# An antibody Fv against a Streptomyces acyl carrier protein

A loop glutamate stood out in this site on the acyl carrier protein of Streptomyces varsoviensis: the starting antibody Fv met it with both chains. Every structure and binding outcome here was computed, and none was measured.

Target sequence: MVRDDIVDLMVSTFEVAPDDIRDDAGLEELGLDSMAQVELADRVGATLGLDIPEEEFTGNSTLGDIVEAVQRRQERQKEARSS

Starting Fv: VH: DVQLQESGPSLVKPSQTLSLTCSVTGDSISSGKWSWIRKFPGNRLEYMGYVTGAGYTYYNPSLKSRISITRDTSKNQYYLDLNSVTTEDTATYYCANLGRQYWGQGTLVTVSA VL: DIVLTQSPATLSVTPGNSVSLSCRASQSVSKYVHWYQQKSHESPRLLIKAASTLVSGIPSRFSGSGSGTDFTLSINSVETEDFGMYFCQQILKRPRTFGGGTKLEIK

In silico complex, binder last:
Amino acid sequence: MVRDDIVDLMVSTFEVAPDDIRDDAGLEELGLDSMAQVELADRVGATLGLDIPEEEFTGNSTLGDIVEAVQRRQERQKEARSS
Amino acid sequence: DVQLQESGPSLVKPSQTLSLTCSVTGDSISSGKWSWIRKFPGNRLEYMGYVTGAGYTYYNPSLKSRISITRDTSKNQYYLDLNSVTTEDTATYYCANLGRQYWGQGTLVTVSA
Amino acid sequence: DIVLTQSPATLSVTPGNSVSLSCRASQSVSKYVHWYQQKSHESPRLLIKAASTLVSGIPSRFSGSGSGTDFTLSINSVETEDFGMYFCQQILKRPRTFGGGTKLEIK
């Protein structure tokens, strides 16, 4: 779910080739420069209704790292709304 | 409105460098992937490569020893240099941003003695 | 490089009739085929993303289907403005590659 949404953005908006996408791939390795990393964080946040700090999406972060971080934020927001 | 406009010579001699400029108005090249694509006589299209606002590049391996794509964000322009051209490089050259669905109008470059 | 083979090379049709254009990939590209239209003296225009997603602003008479190696662009009730070249493009693996095109012309 979260991973699929991030991958769809990477492919459609950021022109990342799907064959290059692996959970251990760094954002920089995928051709995403610093502006693209900030923009990706913004678009993921908008798509999922989350406030995602841009430091979650640094050049050394892997796709797996950012998926986990986004999932944790999504779960925290979901729990807060239930209480 | 976003516009991409190719400019440069329409005729280049074999062994010379083909140099083209893409001028972008209505959007900033400081982000995104800014590409060159060419169409040969006979309608075959070839993706040549891109440059990003930060200067990251990708080049089609078929062109890697001959191609350079650079940019100048202060002029909002990016460039193609294709070295050591032959008549087989005769094509219509397009600048494009495929993620944002921008295309230039294309410019025909003929390589002829 | 992944080779895309488009057929037929030329397709003649009377406006109002429907057509299907074929694109076959040399290896599986999953859903990762785009379709472009290019009319004379114009730049390419994206019609379909990822095999079947219609691009905003493109008429609903255009549709796409397929996955793996076999892809189809369908035009239901061709209109006079639809004549021109159609290209498929795979985006799975770099470099992106294009098919050789199908020319849609008036019968």
């Amino acid at each position: 779910m979260v991973r699929d949404d991030i991958v769809d953005l990477m492919v459609s908006t950021f022109e990342v080739a799907p064959d290059d996408i692996r959970d251990d791939a760094g954002l920089e390795e995928l051709g995403l420069d610093s502006m693209a990393q900030v923009e990706l964080a913004d678009r993921v946040g908008a798509t999922l209704g989350l406030d995602i700090p841009e430091e979650e999406f640094t050049g050394n972060s892997t796709l797996g790292d950012i998926v986990e971080a986004v999932q944790r934020r999504q779960e925290r927001q979901k729990e807060a709304r239930s209480s | 409105d976003v516009q991409l406009q190719e400019s440069g010579p329409s005729l280049v001699k074999p062994s010379q460098t083909l140099s083209l400029t893409c001028s972008v108005t209505g959007d900033s090249i400081s982000s995104g992937k800014w590409s060159w694509i060419r169409k040969f006589p006979g309608n075959r299209l070839e993706y040549m490569g891109y440059v990003t606002g930060a200067g990251y590049t990708y080049y089609n391996p078929s062109l890697k020893s001959r191609i350079s794509i650079t940019r100048d964000t202060s002029k909002n322009q990016y460039y193609l240099d294709l070295n050591s051209v032959t008549t087989e490089d005769t094509a219509t050259y397009y600048c494009a941003n495929l993620g944002r669905q921008y295309w230039g109008q294309g410019t025909l470059v003929t390589v002829s003695a | 490089d992944i080779v895309l083979t488009q057929s037929p090379a030329t397709l003649s049709v009377t406006p109002g009739n429907s057509v299907s254009l074929s694109c076959r990939a040399s290896q599986s590209v999953s859903k990762y085929v785009h379709w472009y239209q290019q009319k004379s003296h114009e730049s390419p225009r994206l019609l379909i993303k990822a095999a079947s997603t219609l691009v905003s602003g493109i008429p609903s008479r255009f549709s796409g289907s397929g996955s793996g190696t076999d892809f189809t662009l369908s035009i239901n009730s061709v209109e006079t403005e639809d004549f021109g070249m159609y290209f498929c493009q795979q985006i799975l693996k770099r470099p992106r590659t294009f098919g050789g095109g199908t020319k849609l012309e008036i019968k």

Numbering is sequential along each chain, with no antibody scheme applied. That glutamate was target Glu15, flanked by the Val11 to Asp20 stretch that faced the light chain and the Glu28 to Glu39 stretch that faced the heavy chain. Each design was built on and compared with the template, meaning the best design up to that point.

## The heavy-chain loops and the surroundings of Glu15

The first design carried heavy-chain S31Y/L98E. Ser31, in CDR-H1, had rested against target Met35, while Leu98, in CDR-H3, had grazed target Glu15. Introduced together, the swaps were predicted to impair binding severely. No reliable pose emerged. A new carboxylate near Glu15 may have been repelled, though the bulky tyrosine could also have contributed.

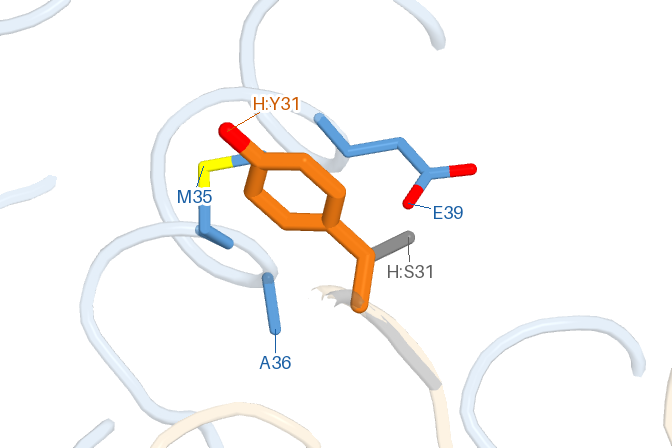
Heavy-chain S31Y overlaid on the template pose near target Met35, Ala36 and Glu39, with the old side chain gray, the new one orange and target residues blue. Throughout, dashed lines are the polar contacts of just the one model drawn; the discussion ignores those that don't recur across predictions.

Heavy-chain K33R/R100K exchanged basic residues. Lys33 had hydrogen-bonded to the backbone of target Phe14 and Glu15 and lain against Glu15 and Gly31; Arg100 had only brushed target Glu39. With these swaps in place, the modelled binder fell far below the template. Its placement was uncertain. Charge was conserved, so side-chain shape probably mattered, perhaps because arginine's broad tip fitted poorly against the target loop.

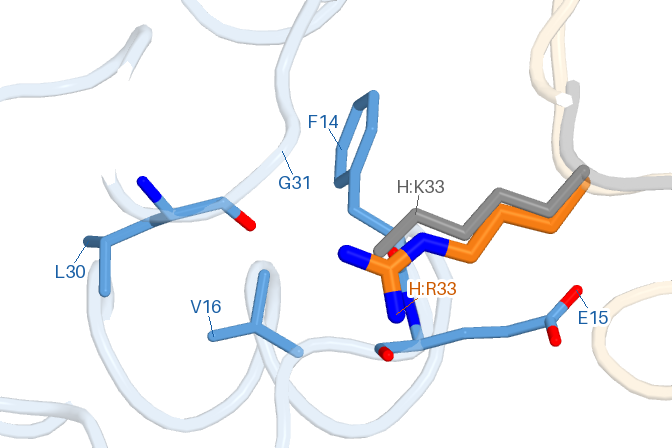
Heavy-chain K33R overlaid on the template pose beside target Phe14, Glu15 and Gly31.

Heavy-chain N97H came with light-chain R96S. Asn97 had hardly reached target Glu15, whereas Arg96, in CDR-L3, had formed a salt bridge with it. The predicted verdict was a greatly impaired binder. The complex could not be placed with confidence. Serine is too short and uncharged to replace that bridge, a plausible cause, although the histidine was not tested alone.

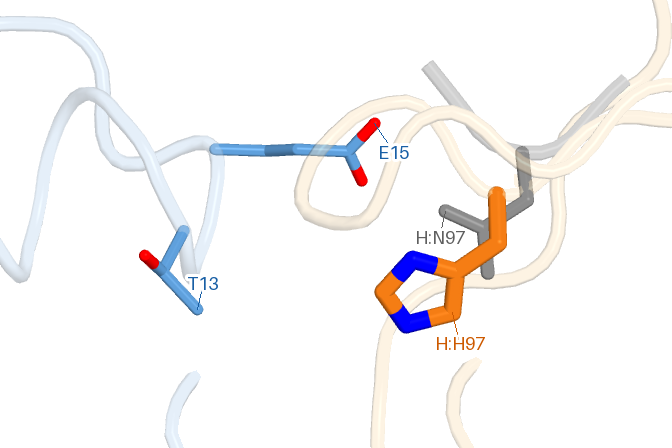
Heavy-chain N97H near target Thr13 and Glu15.

Heavy-chain Y50H was paired with light-chain L92Y. Tyr50 had skimmed target Gly31; Leu92 had leaned on target Pro18 and Asp19, with a backbone-to-backbone hydrogen bond to the latter. Computed against the template, the outcome was strongly negative for binding. Without a trustworthy pose, the contacts offered no explanation.

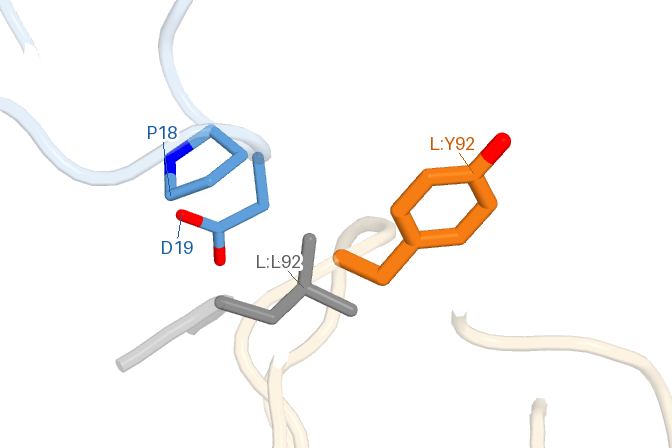
Light-chain L92Y beside target Pro18 and Asp19.

Heavy-chain Y56L/G99R altered CDR-H2 and CDR-H3. Tyr56 had hydrogen-bonded to target Glu28 and covered Glu28, Gly31, Leu32 and Asp33, while the Gly99 backbone had bonded to target Glu15. These swaps were expected to weaken binding sharply. The model settled on no dependable arrangement. Arginine complements an acidic surface in principle, but there may have been no room for it where glycine approached so closely.

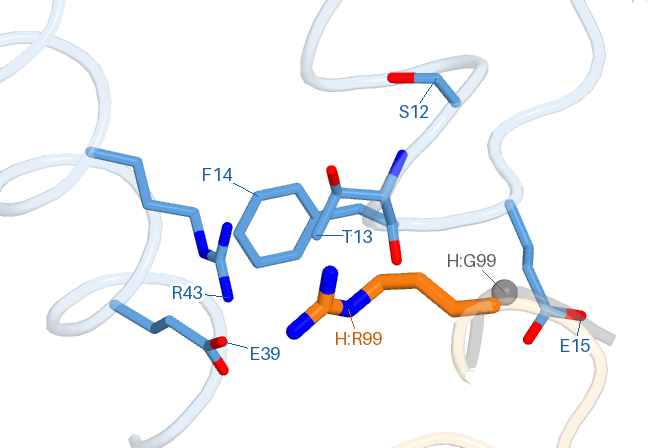
Heavy-chain G99R overlaid on the template pose near target Phe14, Glu15, Glu39 and Arg43.

## Heavy-chain Lys33 and the Phe14 to Glu15 backbone

Heavy-chain K33H/T52H replaced the lysine that bonded to the target backbone and the threonine that bonded to target Asp33. In the prediction, this binder underperformed the template by a wide margin. Its docking was unresolved. Rigid imidazole rings may have been unable to reproduce the reach of lysine and the compact fit of threonine.

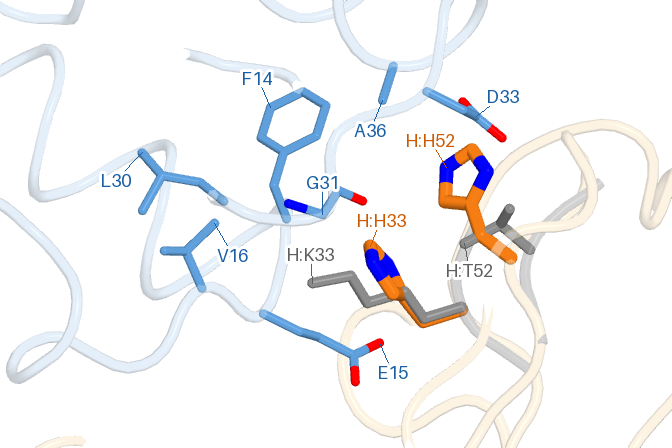
Heavy-chain K33H/T52H overlaid on the template pose near target Phe14, Glu15, Gly31 and Asp33.

Heavy-chain S30T/K33Q combined a swap at Ser30, on the fringe of target Met35, with another at the lysine facing target Phe14 and Glu15. The computed verdict was a much poorer binder. Again no credible pose formed. Glutamine can donate hydrogen bonds but lacks lysine's charge, making it a likelier cause than the mild threonine swap.

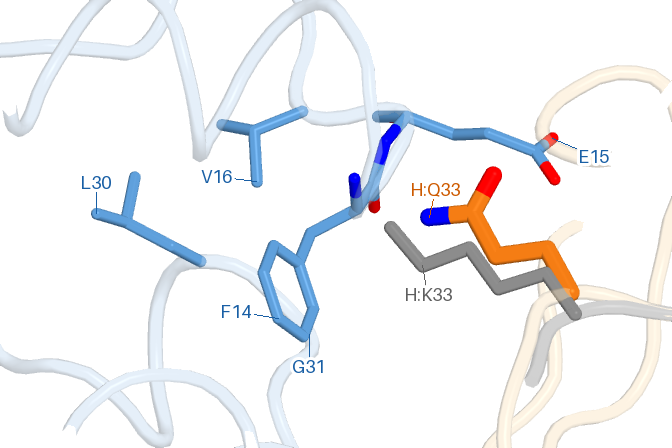
Heavy-chain K33Q overlaid on the template pose beside target Phe14, Glu15 and Gly31.

Heavy-chain K33R was then joined to light-chain L92Y, changing the residues that met the target's Phe14 to Glu15 backbone and its Pro18 and Asp19. Against the template, the computed result was heavily unfavorable for binding. The pose remained undetermined. Both swaps had appeared with other partners, but neither had been isolated.

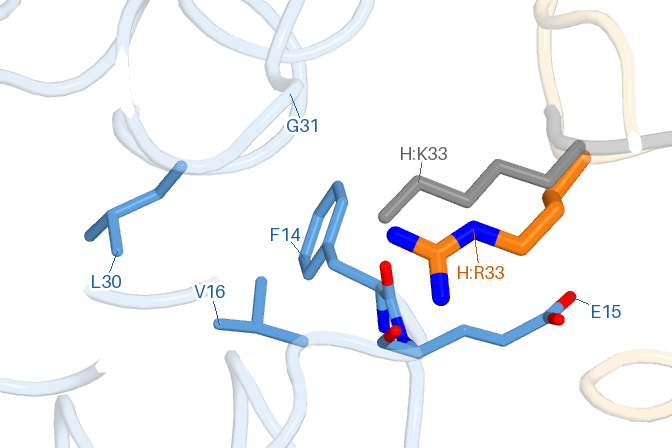
Heavy-chain K33R overlaid on the template pose near target Glu15, Val16 and Leu30.

## CDR-H2 and the Glu28 to Asp33 surface

Heavy-chain Y56N and light-chain R96Y replaced the ring over target Glu28 to Asp33 and the salt bridge to target Glu15. Together they were predicted to impair binding. Asn56 made no lasting contact, while Tyr96 bonded to the Glu15 backbone and lay against Glu15 and target Ala17. Heavy-chain Leu98 now pressed on Glu15, but hydrogen bonds from heavy-chain Lys33, Thr52 and Gly99 to target Phe14, Asp33 and Glu15, respectively, disappeared. The new packing apparently could not repay the lost charge pairing and coverage.

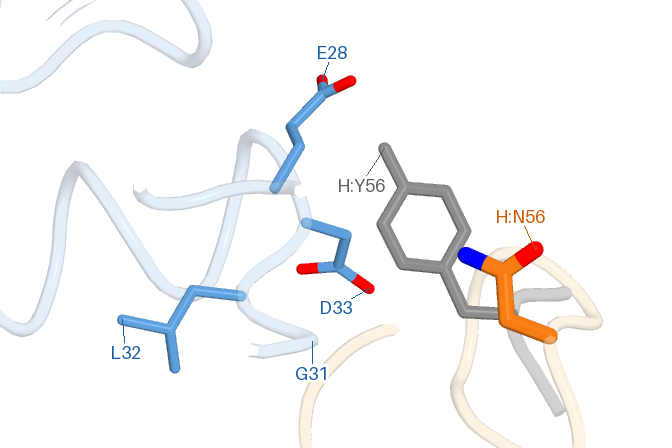
Heavy-chain Y56N beside target Glu28, Gly31, Leu32 and Asp33.

Heavy-chain Y56M/R100K changed the same tyrosine over target Glu28 to Asp33, plus the arginine at the edge of target Glu39. With both in place, the binder was predicted to outbind the template, and it became the new template. Met56 lay across Glu28, Gly31 and Asp33 without the old hydrogen bond, and Lys100 had no persistent contact. Heavy-chain Ser31 left target Met35 and now bonded to Glu39. Flexible methionine may have followed this surface more easily than a ring, though the credit belonged to the pair.

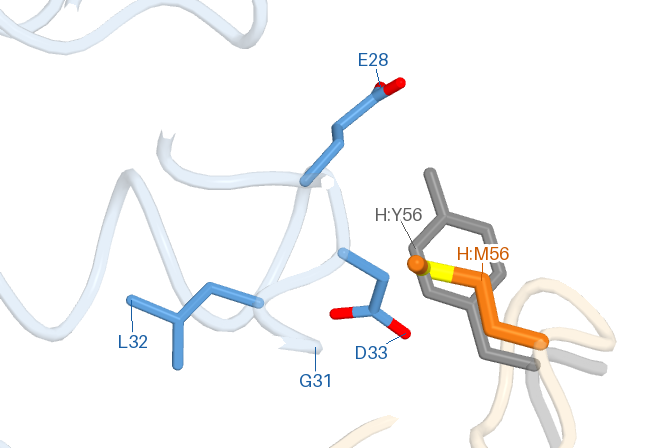
Heavy-chain Y56M beside target Glu28, Gly31, Leu32 and Asp33.

Heavy-chain T52S accompanied light-chain R94E. Thr52 had bonded to and nestled against target Asp33; Arg94 had contacted target Ala17 and salt-bridged Asp20. The modelled verdict was a severely weakened binder. Neither replacement held a contact. Heavy-chain Ser31 and Lys33 lost their bonds to target Glu39 and Phe14, and heavy-chain Met56 left target Glu28. Reversing the charge opposite Asp20 probably introduced repulsion, while serine lacked threonine's methyl group for packing.

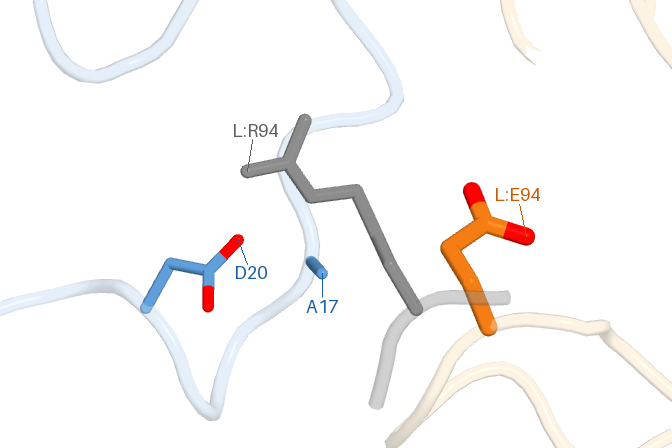
Light-chain R94E near target Ala17 and Asp20.

Heavy-chain S31H/M56Y replaced the serine bonded to target Glu39 and restored tyrosine where methionine had covered target Glu28, Gly31 and Asp33. The computed comparison was strongly negative for binding. His31 met target Asp33 and Met35, and Tyr56 sat on Glu28 and Glu29, away from its original footprint. Heavy-chain Lys33 traded the target Phe14 backbone for that of Leu30, while heavy-chain Thr52 and Ala54 lost their bonds to Asp33. The added bulk seemed to push these loops out of register.

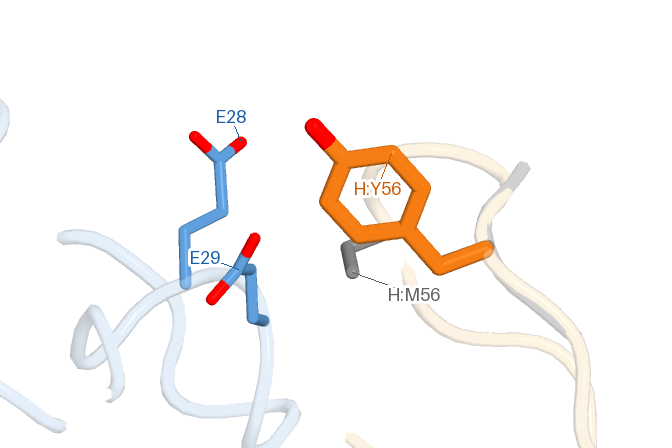
Heavy-chain M56Y near target Glu28 and Glu29, with the template overlaid on the new pose.

Heavy-chain K33N/M56H changed the lysine on the target's Phe14 to Glu15 backbone and the methionine spanning its Glu28, Gly31 and Asp33. These swaps were predicted to damage binding greatly. Asn33 retained the Phe14 bond and packing on Glu15, but His56 found no stable contact. Heavy-chain Tyr47 gained a bond to Glu15 as heavy-chain Gly99 lost one. Light-chain Ile91 settled against target Val11, and light-chain Lys93 bridged target Asp19 while light-chain Arg94 released Asp20. Such rearranged contacts apparently did not make up for those surrendered.

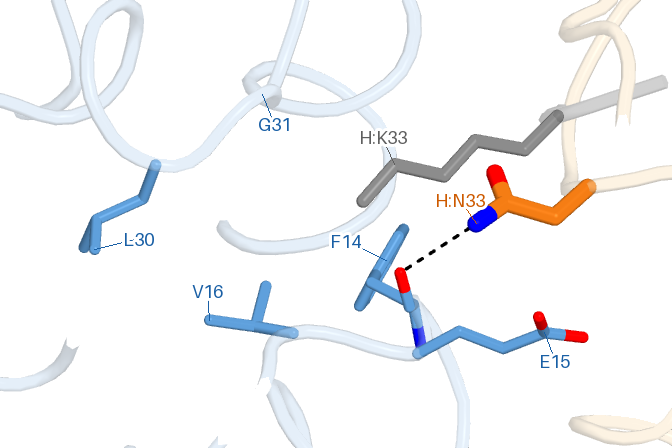
Heavy-chain K33N beside target Phe14, Glu15 and Gly31.

## The light-chain loops over Val11 and Pro18

Light-chain I91Y/L92Y put adjacent rings into CDR-L3. Ile91 had only grazed target Val11, Ala17 and Pro18; Leu92 had held Pro18 and Asp19. The modelled binder outbound the template and took its place. Tyr91 packed against Val11, while Tyr92 kept leucine's contacts and added a hydrogen bond to Asp19. Tyrosine plausibly suited a nonpolar patch with an acidic rim. The earlier losses involving L92Y may therefore have reflected its partners or the older template.

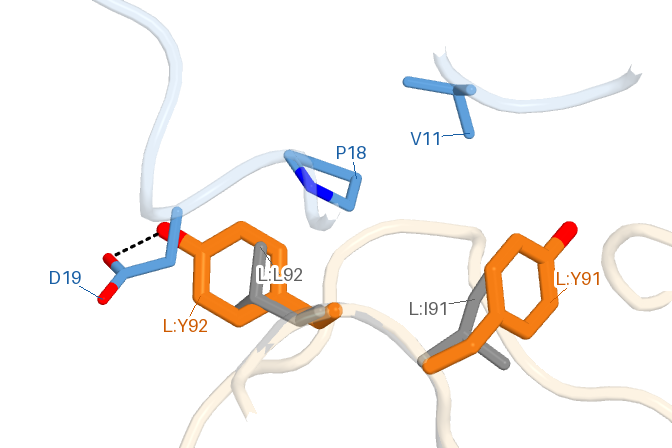
Light-chain I91Y/L92Y beside target Val11, Pro18 and Asp19.

Light-chain Y32W/Y91S enlarged the CDR-L1 ring lying on target Val11 and Pro18 and shrank the other ring on Val11. The predicted verdict was a far weaker binder. The pose shifted: Trp32 kept both contacts, Ser91 merely brushed target Ala17 and Pro18, and light-chain Tyr92 lost its added bond to target Asp19. A larger ring at position 32 seemingly could not substitute for bulk at 91, and may itself have disturbed the fit.

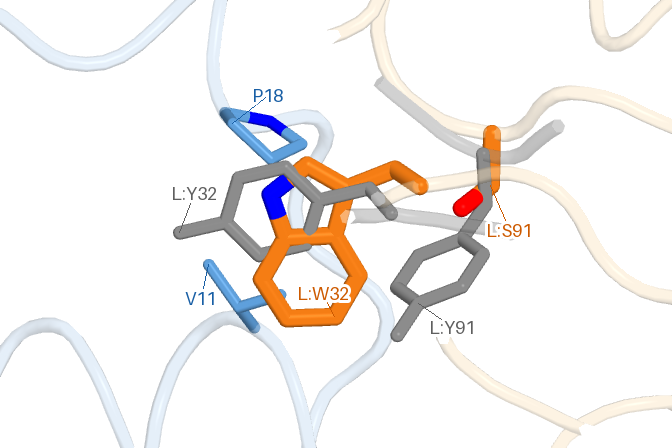
Light-chain Y32W/Y91S near target Val11 and Pro18.

## CDR-H1 between Glu15 and Met35

Heavy-chain S30F/K33H replaced the serine just short of target Met35 and the lysine bonded to the target's Phe14 and Glu15 backbone. Computed against the template, the outcome was negative for binding. Phe30 reached Met35, and His33 bonded to the backbone of target Phe14 and Gly31 while packing on Phe14 and Glu15. Heavy-chain Ser31 lost its bond to target Glu39. The extra packing probably did not offset that loss and the weaker positive charge beside Glu15.

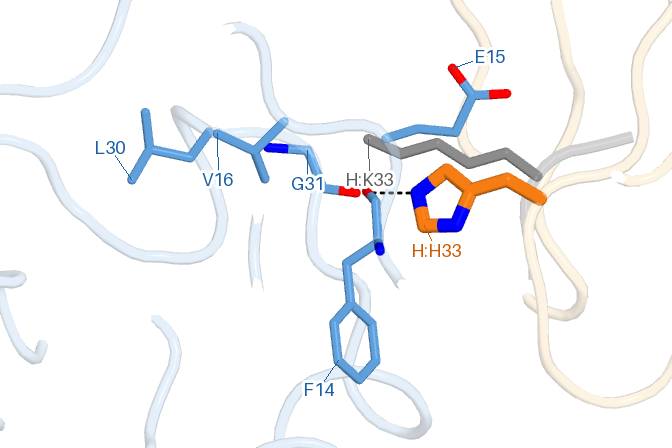
Heavy-chain K33H beside target Phe14, Glu15 and Gly31.

## What the target wants from a binder

The best design carried heavy-chain Y56M/R100K and light-chain I91Y/L92Y. It was predicted to bind far better than the starting Fv, with a confidently modelled interface.

Final Fv: VH: DVQLQESGPSLVKPSQTLSLTCSVTGDSISSGKWSWIRKFPGNRLEYMGYVTGAGMTYYNPSLKSRISITRDTSKNQYYLDLNSVTTEDTATYYCANLGKQYWGQGTLVTVSA VL: DIVLTQSPATLSVTPGNSVSLSCRASQSVSKYVHWYQQKSHESPRLLIKAASTLVSGIPSRFSGSGSGTDFTLSINSVETEDFGMYFCQQYYKRPRTFGGGTKLEIK

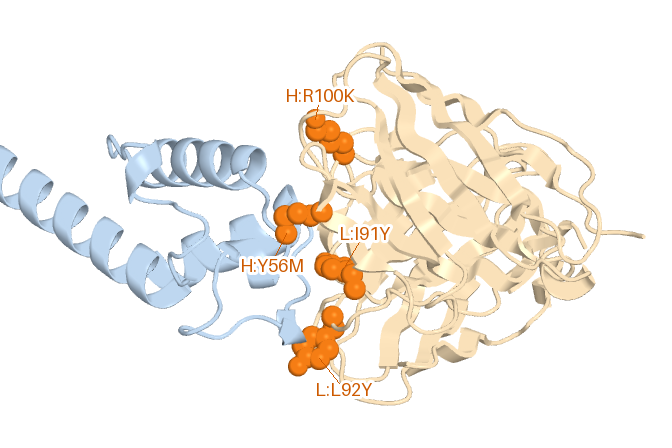
The final complex, with the target pale blue, the binder pale orange and side chains that differ from the start shown as orange spheres.

The predictions favored surrounding target Glu15 with heavy-chain Lys33, the heavy-chain Gly99 backbone and light-chain Arg96, and pairing target Asp20 with light-chain Arg94. Every design that replaced Lys33 lost ground, even with arginine, suggesting that both shape and charge mattered.

Along target Glu28 to Glu39, they favored compact heavy-chain residues, with Thr52 and the Ala54 backbone bonding to Asp33 and Ser31 to Glu39, beside a flexible, nonpolar Met56. Over target Val11, Pro18 and Asp19, they favored tyrosines at light-chain positions 32, 91 and 92.

They disfavored new acids facing target carboxylates, lost salt bridges, bulk at heavy-chain 31, 52 or 99, asparagine or histidine at heavy-chain 56, and a small side chain at light-chain 91. Because all swaps came in pairs, these preferences for individual positions remained inferences.